# Sequence variants of a minibinder against O-acetyl-ADP-ribose deacetylase

The target is a bacterial O-acetyl-ADP-ribose deacetylase.

Target sequence: MTFQIEKKDILDYDVDAIVNAANKELRPGGGVCGQIFSRADDKELEEECKRLAPIEPGQAVVTKGYKLRAKNIIHAVGPIYFDGKQGEKEVLQKAYKSALDLAVENDFKSLVFPLLSSGIYGYPLEEAAEVAVYTIRDFLEDHDLDVTISVLNDKFLNVLKEKNKDWMEK

Starting binder sequence: SKKAEYEALYKQMRISFKIAKDDAKKIAALIAKLEAILAKMQAEETDDDLDLNDAILFTQAIIEQLKKLQ

Modelled complex:
Amino acid sequence: MTFQIEKKDILDYDVDAIVNAANKELRPGGGVCGQIFSRADDKELEEECKRLAPIEPGQAVVTKGYKLRAKNIIHAVGPIYFDGKQGEKEVLQKAYKSALDLAVENDFKSLVFPLLSSGIYGYPLEEAAEVAVYTIRDFLEDHDLDVTISVLNDKFLNVLKEKNKDWMEK
Amino acid sequence: SKKAEYEALYKQMRISFKIAKDDAKKIAALIAKLEAILAKMQAEETDDDLDLNDAILFTQAIIEQLKKLQ
Repeated sequence: MTFQIEKKDILDYDVDAIVNAANKELRPGGGVCGQIFSRADDKELEEECKRLAPIEPGQAVVTKGYKLRAKNIIHAVGPIYFDGKQGEKEVLQKAYKSALDLAVENDFKSLVFPLLSSGIYGYPLEEAAEVAVYTIRDFLEDHDLDVTISVLNDKFLNVLKEKNKDWMEK
Repeated sequence: SKKAEYEALYKQMRISFKIAKDDAKKIAALIAKLEAILAKMQAEETDDDLDLNDAILFTQAIIEQLKKLQ
């Protein structure tokens, strides 16, 4: 098993699965979600997603990767952040766990995550990064899976690396 | 632009939620405001406007979550 944090476009990975920061309707959205659907061949991906939708926050489902470099997509729905007192942490943890469980169930050996709920969904960066790193690293103690968190800017990269160091020193 | 309007909407939604706290009347008023905005968004929906479609889906999810909190 390995765990890495990289500054790289999630669409550039040649891995068994990438994780989409999905909406519960599994429809094309803006940003990375829209890029995933457009790059994958959005008609076939949309049809597969229609059969699987809706899912609830904290849940995940697997689809084919179609024209992506990644062979498969795991669509995971993180929480909308309000004030941190509506169970958002527990739902975010469940979203990561659901995606990791699906990777193991499907015998995937490599998986790349975005930082779930950190964009328009509004989860504060430091807290989202801690949940991501701790949930993934705790899972990897018992599973042979290569996991990367992929981000596009230095601020996210540095915060995630700081949380990884904290996890290792606990 | 419409994208900036959506971002301002969600920022204001979080402010309104924090002010409302446990006040059921204020939460209901927030839901009603968002439902009116959602209806306007849905009247403008096209397959080509992914930012609007994303805003529709997100606004629907916010409303559903607010209703569960009551």

All structures and binding effects described here are predicted from computer models rather than measured.

Variant 1. D54L replaces the binder's Asp54, in helix 3, which lies against target Gly29 and Gly30 and hydrogen-bonds to the Gly30 backbone. The predicted verdict is a loss, so the starting binder remains the parent sequence, on which further mutations are made. Leucine touches target Ile120 instead, which probably fails to repay the lost hydrogen bond.

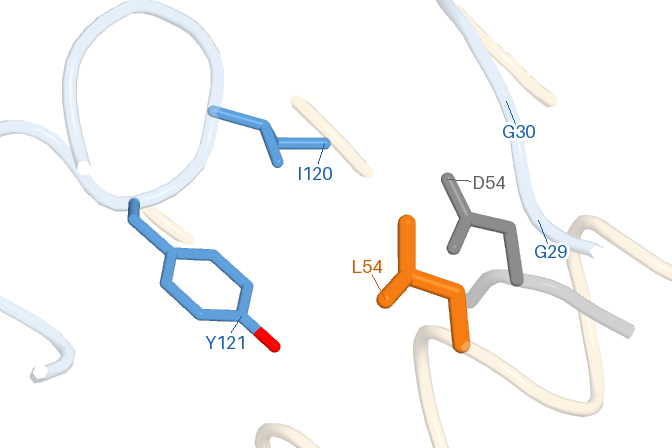
D54L beside target Gly29, Gly30, Ile120 and Tyr121, with the old side chain gray, the new one orange and target residues blue. Throughout, dashed lines are the polar contacts of just the one model drawn; some don't hold up in repeat predictions, and the text doesn't count them.

Variant 2. F17L changes binder Phe17, in helix 1, which contacts target Phe82, Asp83 and Gln86. Versus the parent sequence, this variant is predicted to be a far weaker binder and is set aside. Leucine reaches only Phe82, and binder Met13 and Leu66 lose touch with that residue. The broad aromatic ring may help seat its neighbors.

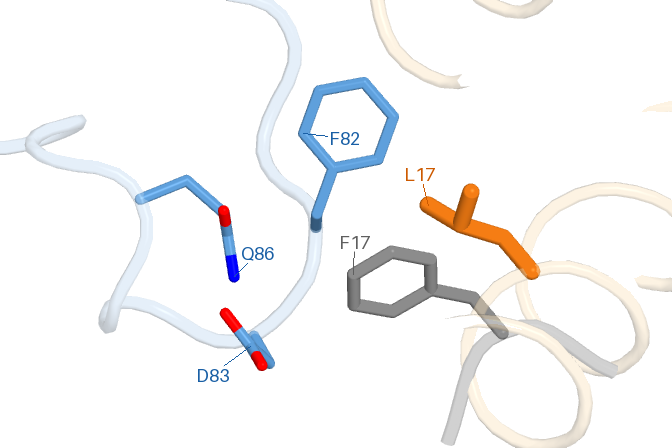
F17L with target Phe82, Asp83 and Gln86.

Variant 3. F17M puts a flexible methionine in place of the same ring. Predicted binding worsens sharply, and Phe17 stays. Methionine keeps target Phe82 but misses Asp83 and Gln86, suggesting that hydrophobicity cannot substitute for the shape of phenylalanine.

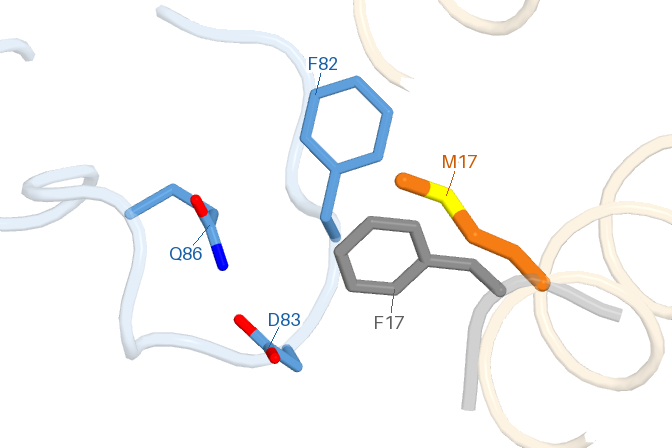
F17M with target Phe82, Asp83 and Gln86.

Variant 4. Y10F removes the hydroxyl from binder Tyr10, a helix 1 residue resting on target Ile120. The change is computed to be neutral for binding and is not adopted. Phenylalanine keeps the Ile120 contact, so the hydroxyl appears to contribute little.

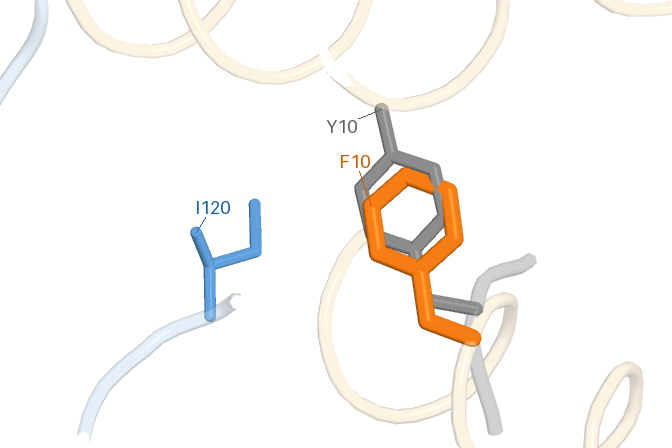
Y10F with target Ile120.

Variant 5. R14I replaces binder Arg14, in helix 1, which hydrogen-bonds to the target backbone at Tyr81, Ile120 and Tyr121. Relative to the parent sequence, the mutation seems to disfavor complex formation in the model and is dropped. Isoleucine touches target Phe82, but its short, nonpolar side chain cannot make those hydrogen bonds. The loss of arginine's reach or polarity may be responsible.

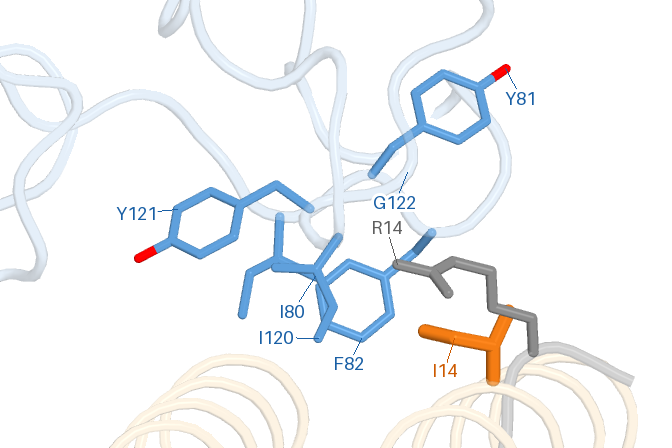
R14I with target Tyr81, Phe82, Ile120, Tyr121 and their neighbors.

Variant 6. L66Q introduces an amide at binder Leu66, in helix 3, which leans on target Phe82. It is expected to weaken the complex greatly, so leucine is retained. Glutamine still meets Phe82, but binder Met13 loses that contact, and binder Phe17 loses target Asp83 and Gln86. A polar group probably unsettles the hydrophobic cluster around the target's ring.

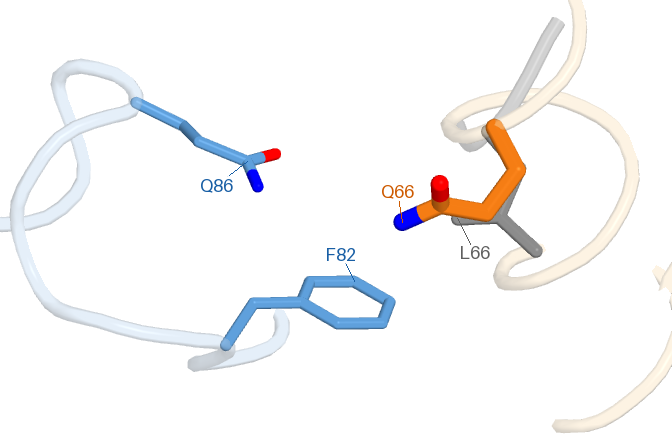
L66Q with target Phe82 and Gln86.

Variant 7. E45I removes the charge of Glu45, a binder loop residue that forms a salt bridge with target Arg27. The predicted verdict is neutral, and the parent sequence stands. Isoleucine makes no lasting contact with the target. The salt bridge seems to be worth little, as is common for ion pairs exposed to water.

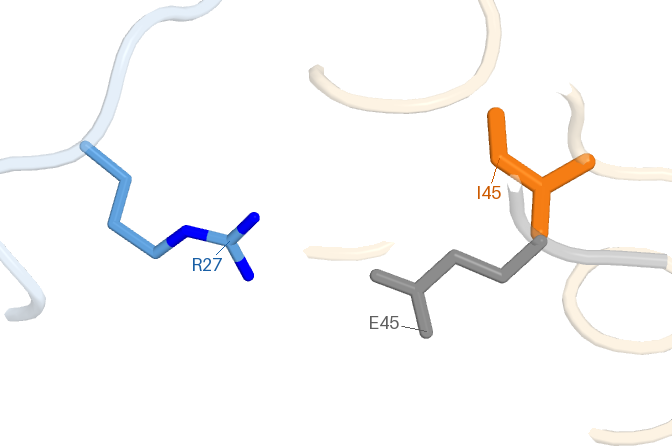
E45I with target Arg27.

Variant 8. F58I shrinks binder Phe58, in helix 3, which sits against target Ile80, Ile120 and Tyr121. This variant is predicted to be by far the stronger binder and becomes the parent sequence. Isoleucine keeps the same partners, while binder Glu7 now reaches target Ile120 and binder Arg14 settles against target Tyr81 and Phe82. The smaller, branched side chain may fit this hydrophobic patch better and let helix 1 approach more closely.

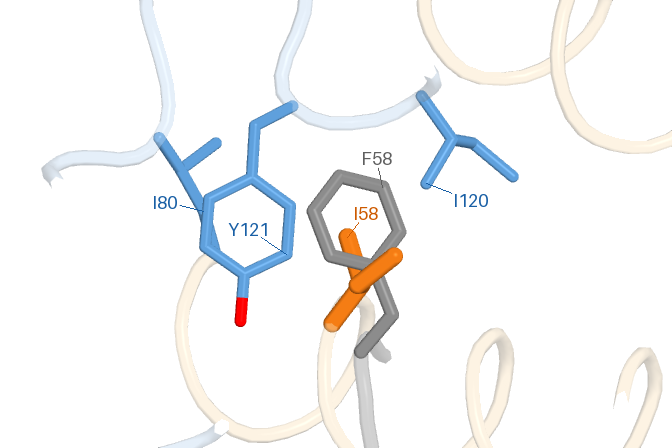
F58I with target Ile80, Ile120 and Tyr121.

Variant 9. F17I places a branched side chain where binder Phe17 spans target Phe82, Asp83 and Gln86. Modelled binding worsens greatly, and the mutation is discarded. Like leucine and methionine, isoleucine holds only Phe82, and binder Lys18 also loses target Asp83. New contacts elsewhere apparently cannot make up for the missing ring.

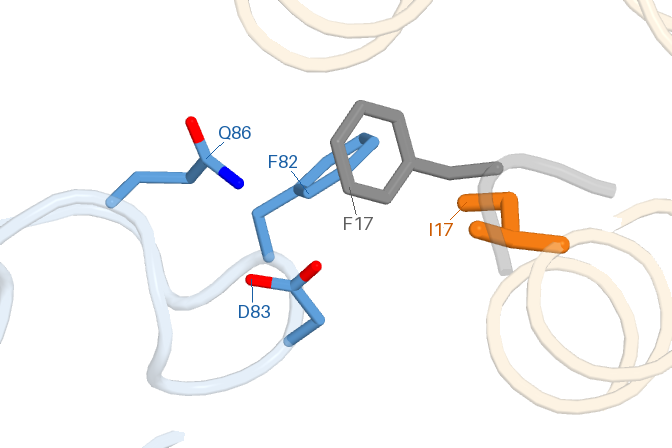
F17I with target Phe82, Asp83 and Gln86.

Variant 10. D54Y enlarges binder Asp54, which touches target Gly29 and hydrogen-bonds to the Gly30 backbone. The change is computed to destabilize binding, so aspartate stays. Tyrosine covers target Gly29, Gly30 and Ile120 but lacks the hydrogen bond, and a salt bridge from binder Lys21 to target Asp83 disappears. As with leucine, added surface seems a poor exchange for a specific polar interaction.

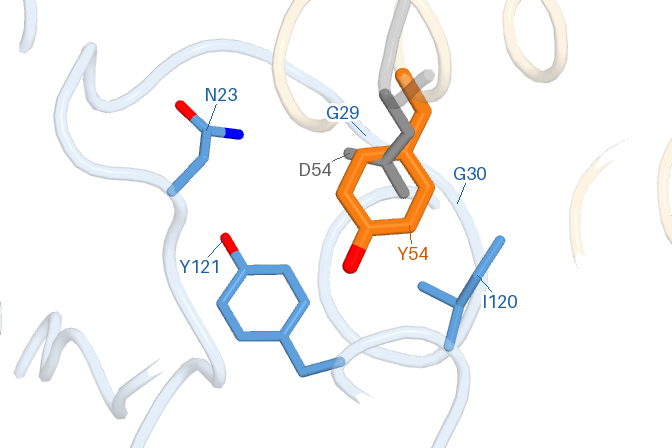
D54Y with target Asn23, Gly29, Gly30, Ile120 and Tyr121.

Variant 11. E64D shortens binder Glu64, in helix 3, which forms a salt bridge with target Lys24. Relative to the parent sequence, it is predicted to disfavor complex formation and is not kept. Aspartate has no persistent target contact, and binder Met13 and Ile62 lose target Phe82 and Ile80, respectively. Although the charge is conserved, the shorter side chain probably cannot reach the lysine.

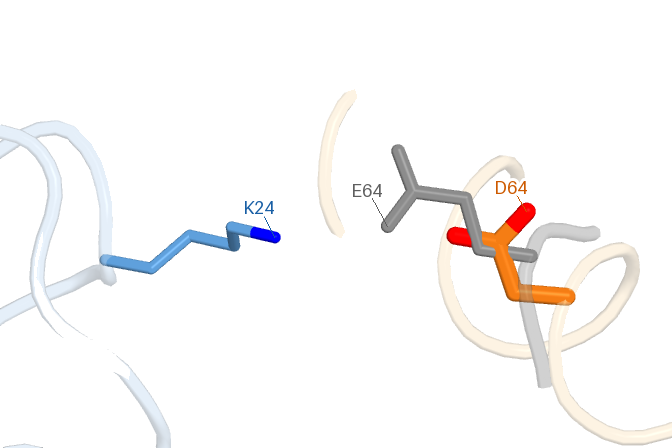
E64D with target Lys24.

Variant 12. N53F puts an aromatic ring at binder Asn53, in helix 3, which only grazes target Arg27. The mutation is expected to strengthen the complex and joins F58I in the parent sequence. Phenylalanine lies across target Asn23, Glu25 and Arg27, while contacts elsewhere are both gained and lost. Even polar side chains have nonpolar stems, and covering these probably supplies the benefit.

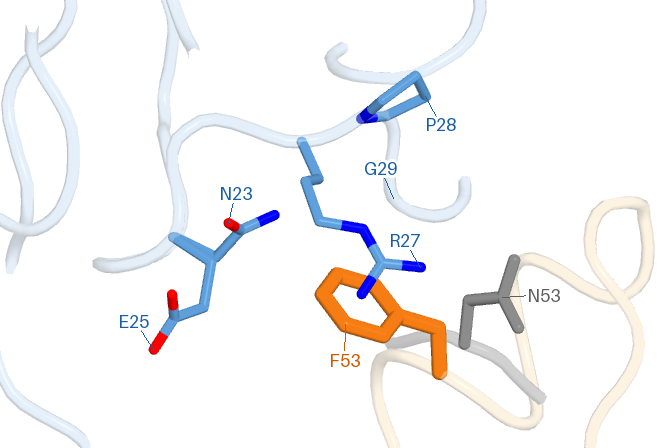
N53F with target Asn23, Glu25, Arg27, Pro28 and Gly29.

Variant 13. L50H exchanges binder Leu50, which rests on target Pro28 and Gly29 from early in helix 3, for a polar ring. Predicted binding holds, and the parent sequence keeps leucine. Histidine meets the same residues, suggesting that this contact does not require a strongly hydrophobic side chain.

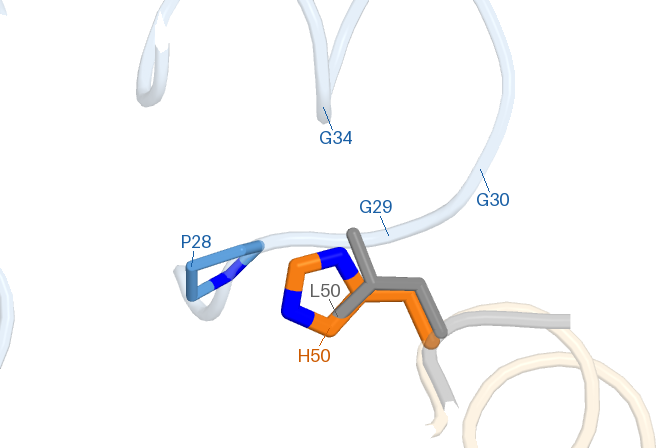
L50H with target Pro28, Gly29, Gly30 and Gly34.

Variant 14. L50V offers target Pro28 and Gly29 a smaller side chain at the same binder position. The computed effect on binding is neutral, and the mutation is not carried forward. Valine preserves both contacts, so the site appears to tolerate modest changes in size as well.

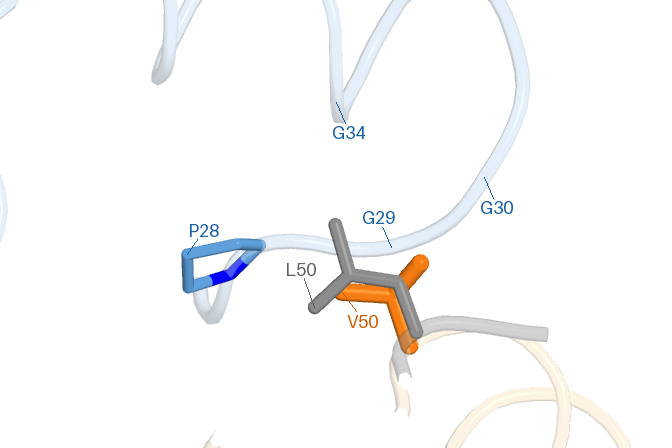
L50V with target Pro28, Gly29, Gly30 and Gly34.

Variant 15. I62H replaces binder Ile62, in helix 3, which contacts target Phe82. In the model it seems to favor complex formation, and it enters the parent sequence. Histidine also contacts Phe82, while binder Arg14 loses its hydrogen bonds to the backbone of target Tyr81, Ile120 and Tyr121. A favorable interaction between the two rings is possible, but the contacts do not explain the gain.

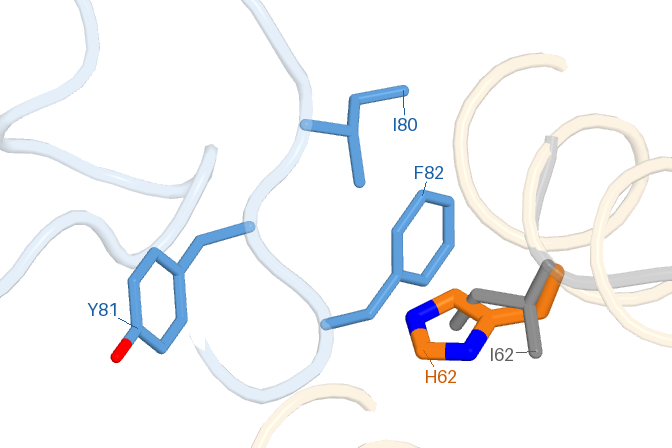
I62H with target Ile80, Tyr81 and Phe82.

Variant 16. F17Q substitutes a polar amide for binder Phe17, still lying against target Phe82, Asp83 and Gln86. It is expected to weaken the complex severely and is rejected. Glutamine holds none of these partners, and binder Lys18 and Phe53 lose target Asp83 and Asn23, respectively. This again points to a need for a broad, flat side chain.

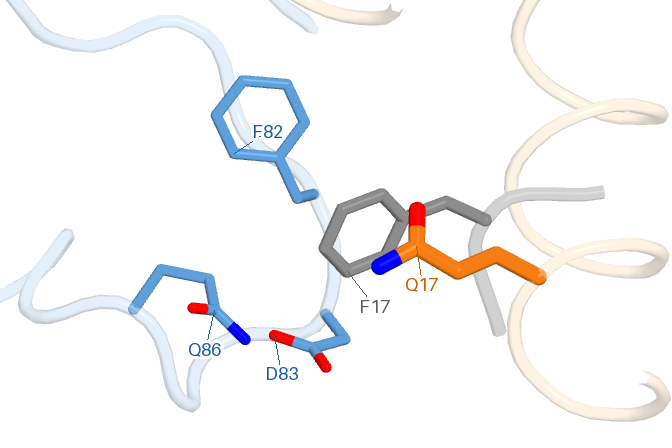
F17Q with target Phe82, Asp83 and Gln86.

Variant 17. E7W adds bulk at binder Glu7, in helix 1, which now just brushes target Ile120. The predicted verdict is neutral, so glutamate remains. Tryptophan reaches target Gly119 and Ile120, but these contacts may be too peripheral to matter.

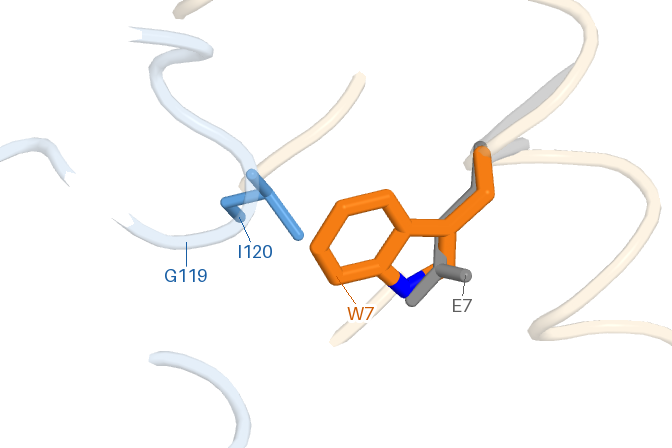
E7W with target Gly119 and Ile120.

Variant 18. M41F changes binder Met41, in helix 2, which has no consistent contact with the target. Versus the parent sequence, the variant is predicted to bind about equally well and is not adopted. Phenylalanine also stays clear of the target, which probably explains the lack of effect.

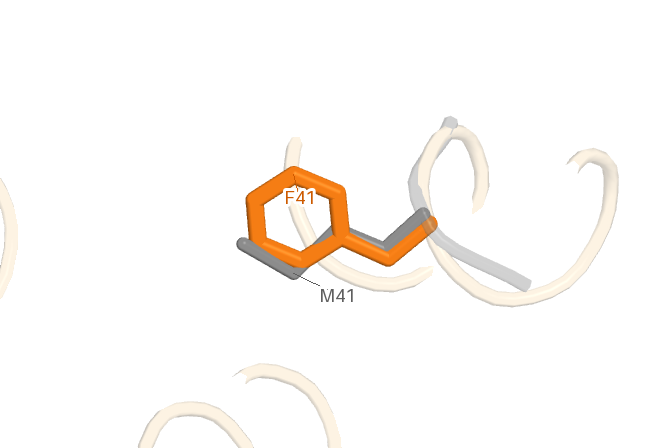
M41F, with no target residue near enough to be drawn.

The best design overall carries N53F/F58I/I62H. It is predicted to bind far better than the starting binder, and its interface is modelled with confidence.

Final binder sequence: SKKAEYEALYKQMRISFKIAKDDAKKIAALIAKLEAILAKMQAEETDDDLDLFDAILITQAHIEQLKKLQ

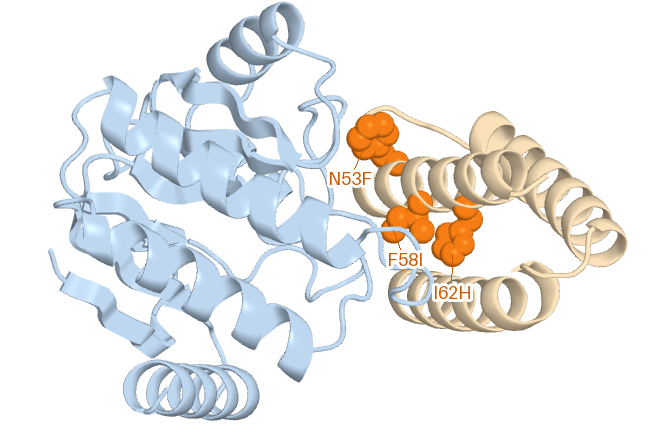
The final complex, with the target pale blue, the binder pale orange and the N53F/F58I/I62H side chains as orange spheres.

The predictions favor a binder that fits closely around target Phe82 and the neighboring patch of Ile80, Ile120 and Tyr121. On the binder, this means phenylalanine at position 17, isoleucine in preference to phenylalanine at 58, and histidine at 62. Along the target loop from Asn23 to Gly30, they favor an aromatic ring at binder position 53 and an aspartate at 54 that can hydrogen-bond to the backbone. Binder Arg14, Glu64 and Leu66 are each preferred to the one alternative tried, although their original contacts do not persist in the final model.

The changes to avoid, by these predictions, are aliphatic or amide side chains at binder position 17, larger hydrophobic ones at 54, isoleucine at 14, a shorter acid at 64 and glutamine at 66. Positions 7, 10, 41, 45 and 50 tolerate the mutations tried but gain nothing from them. Added contact alone is therefore a poor guide to predicted binding, which appears to depend on matching each side chain's shape and polarity to its site.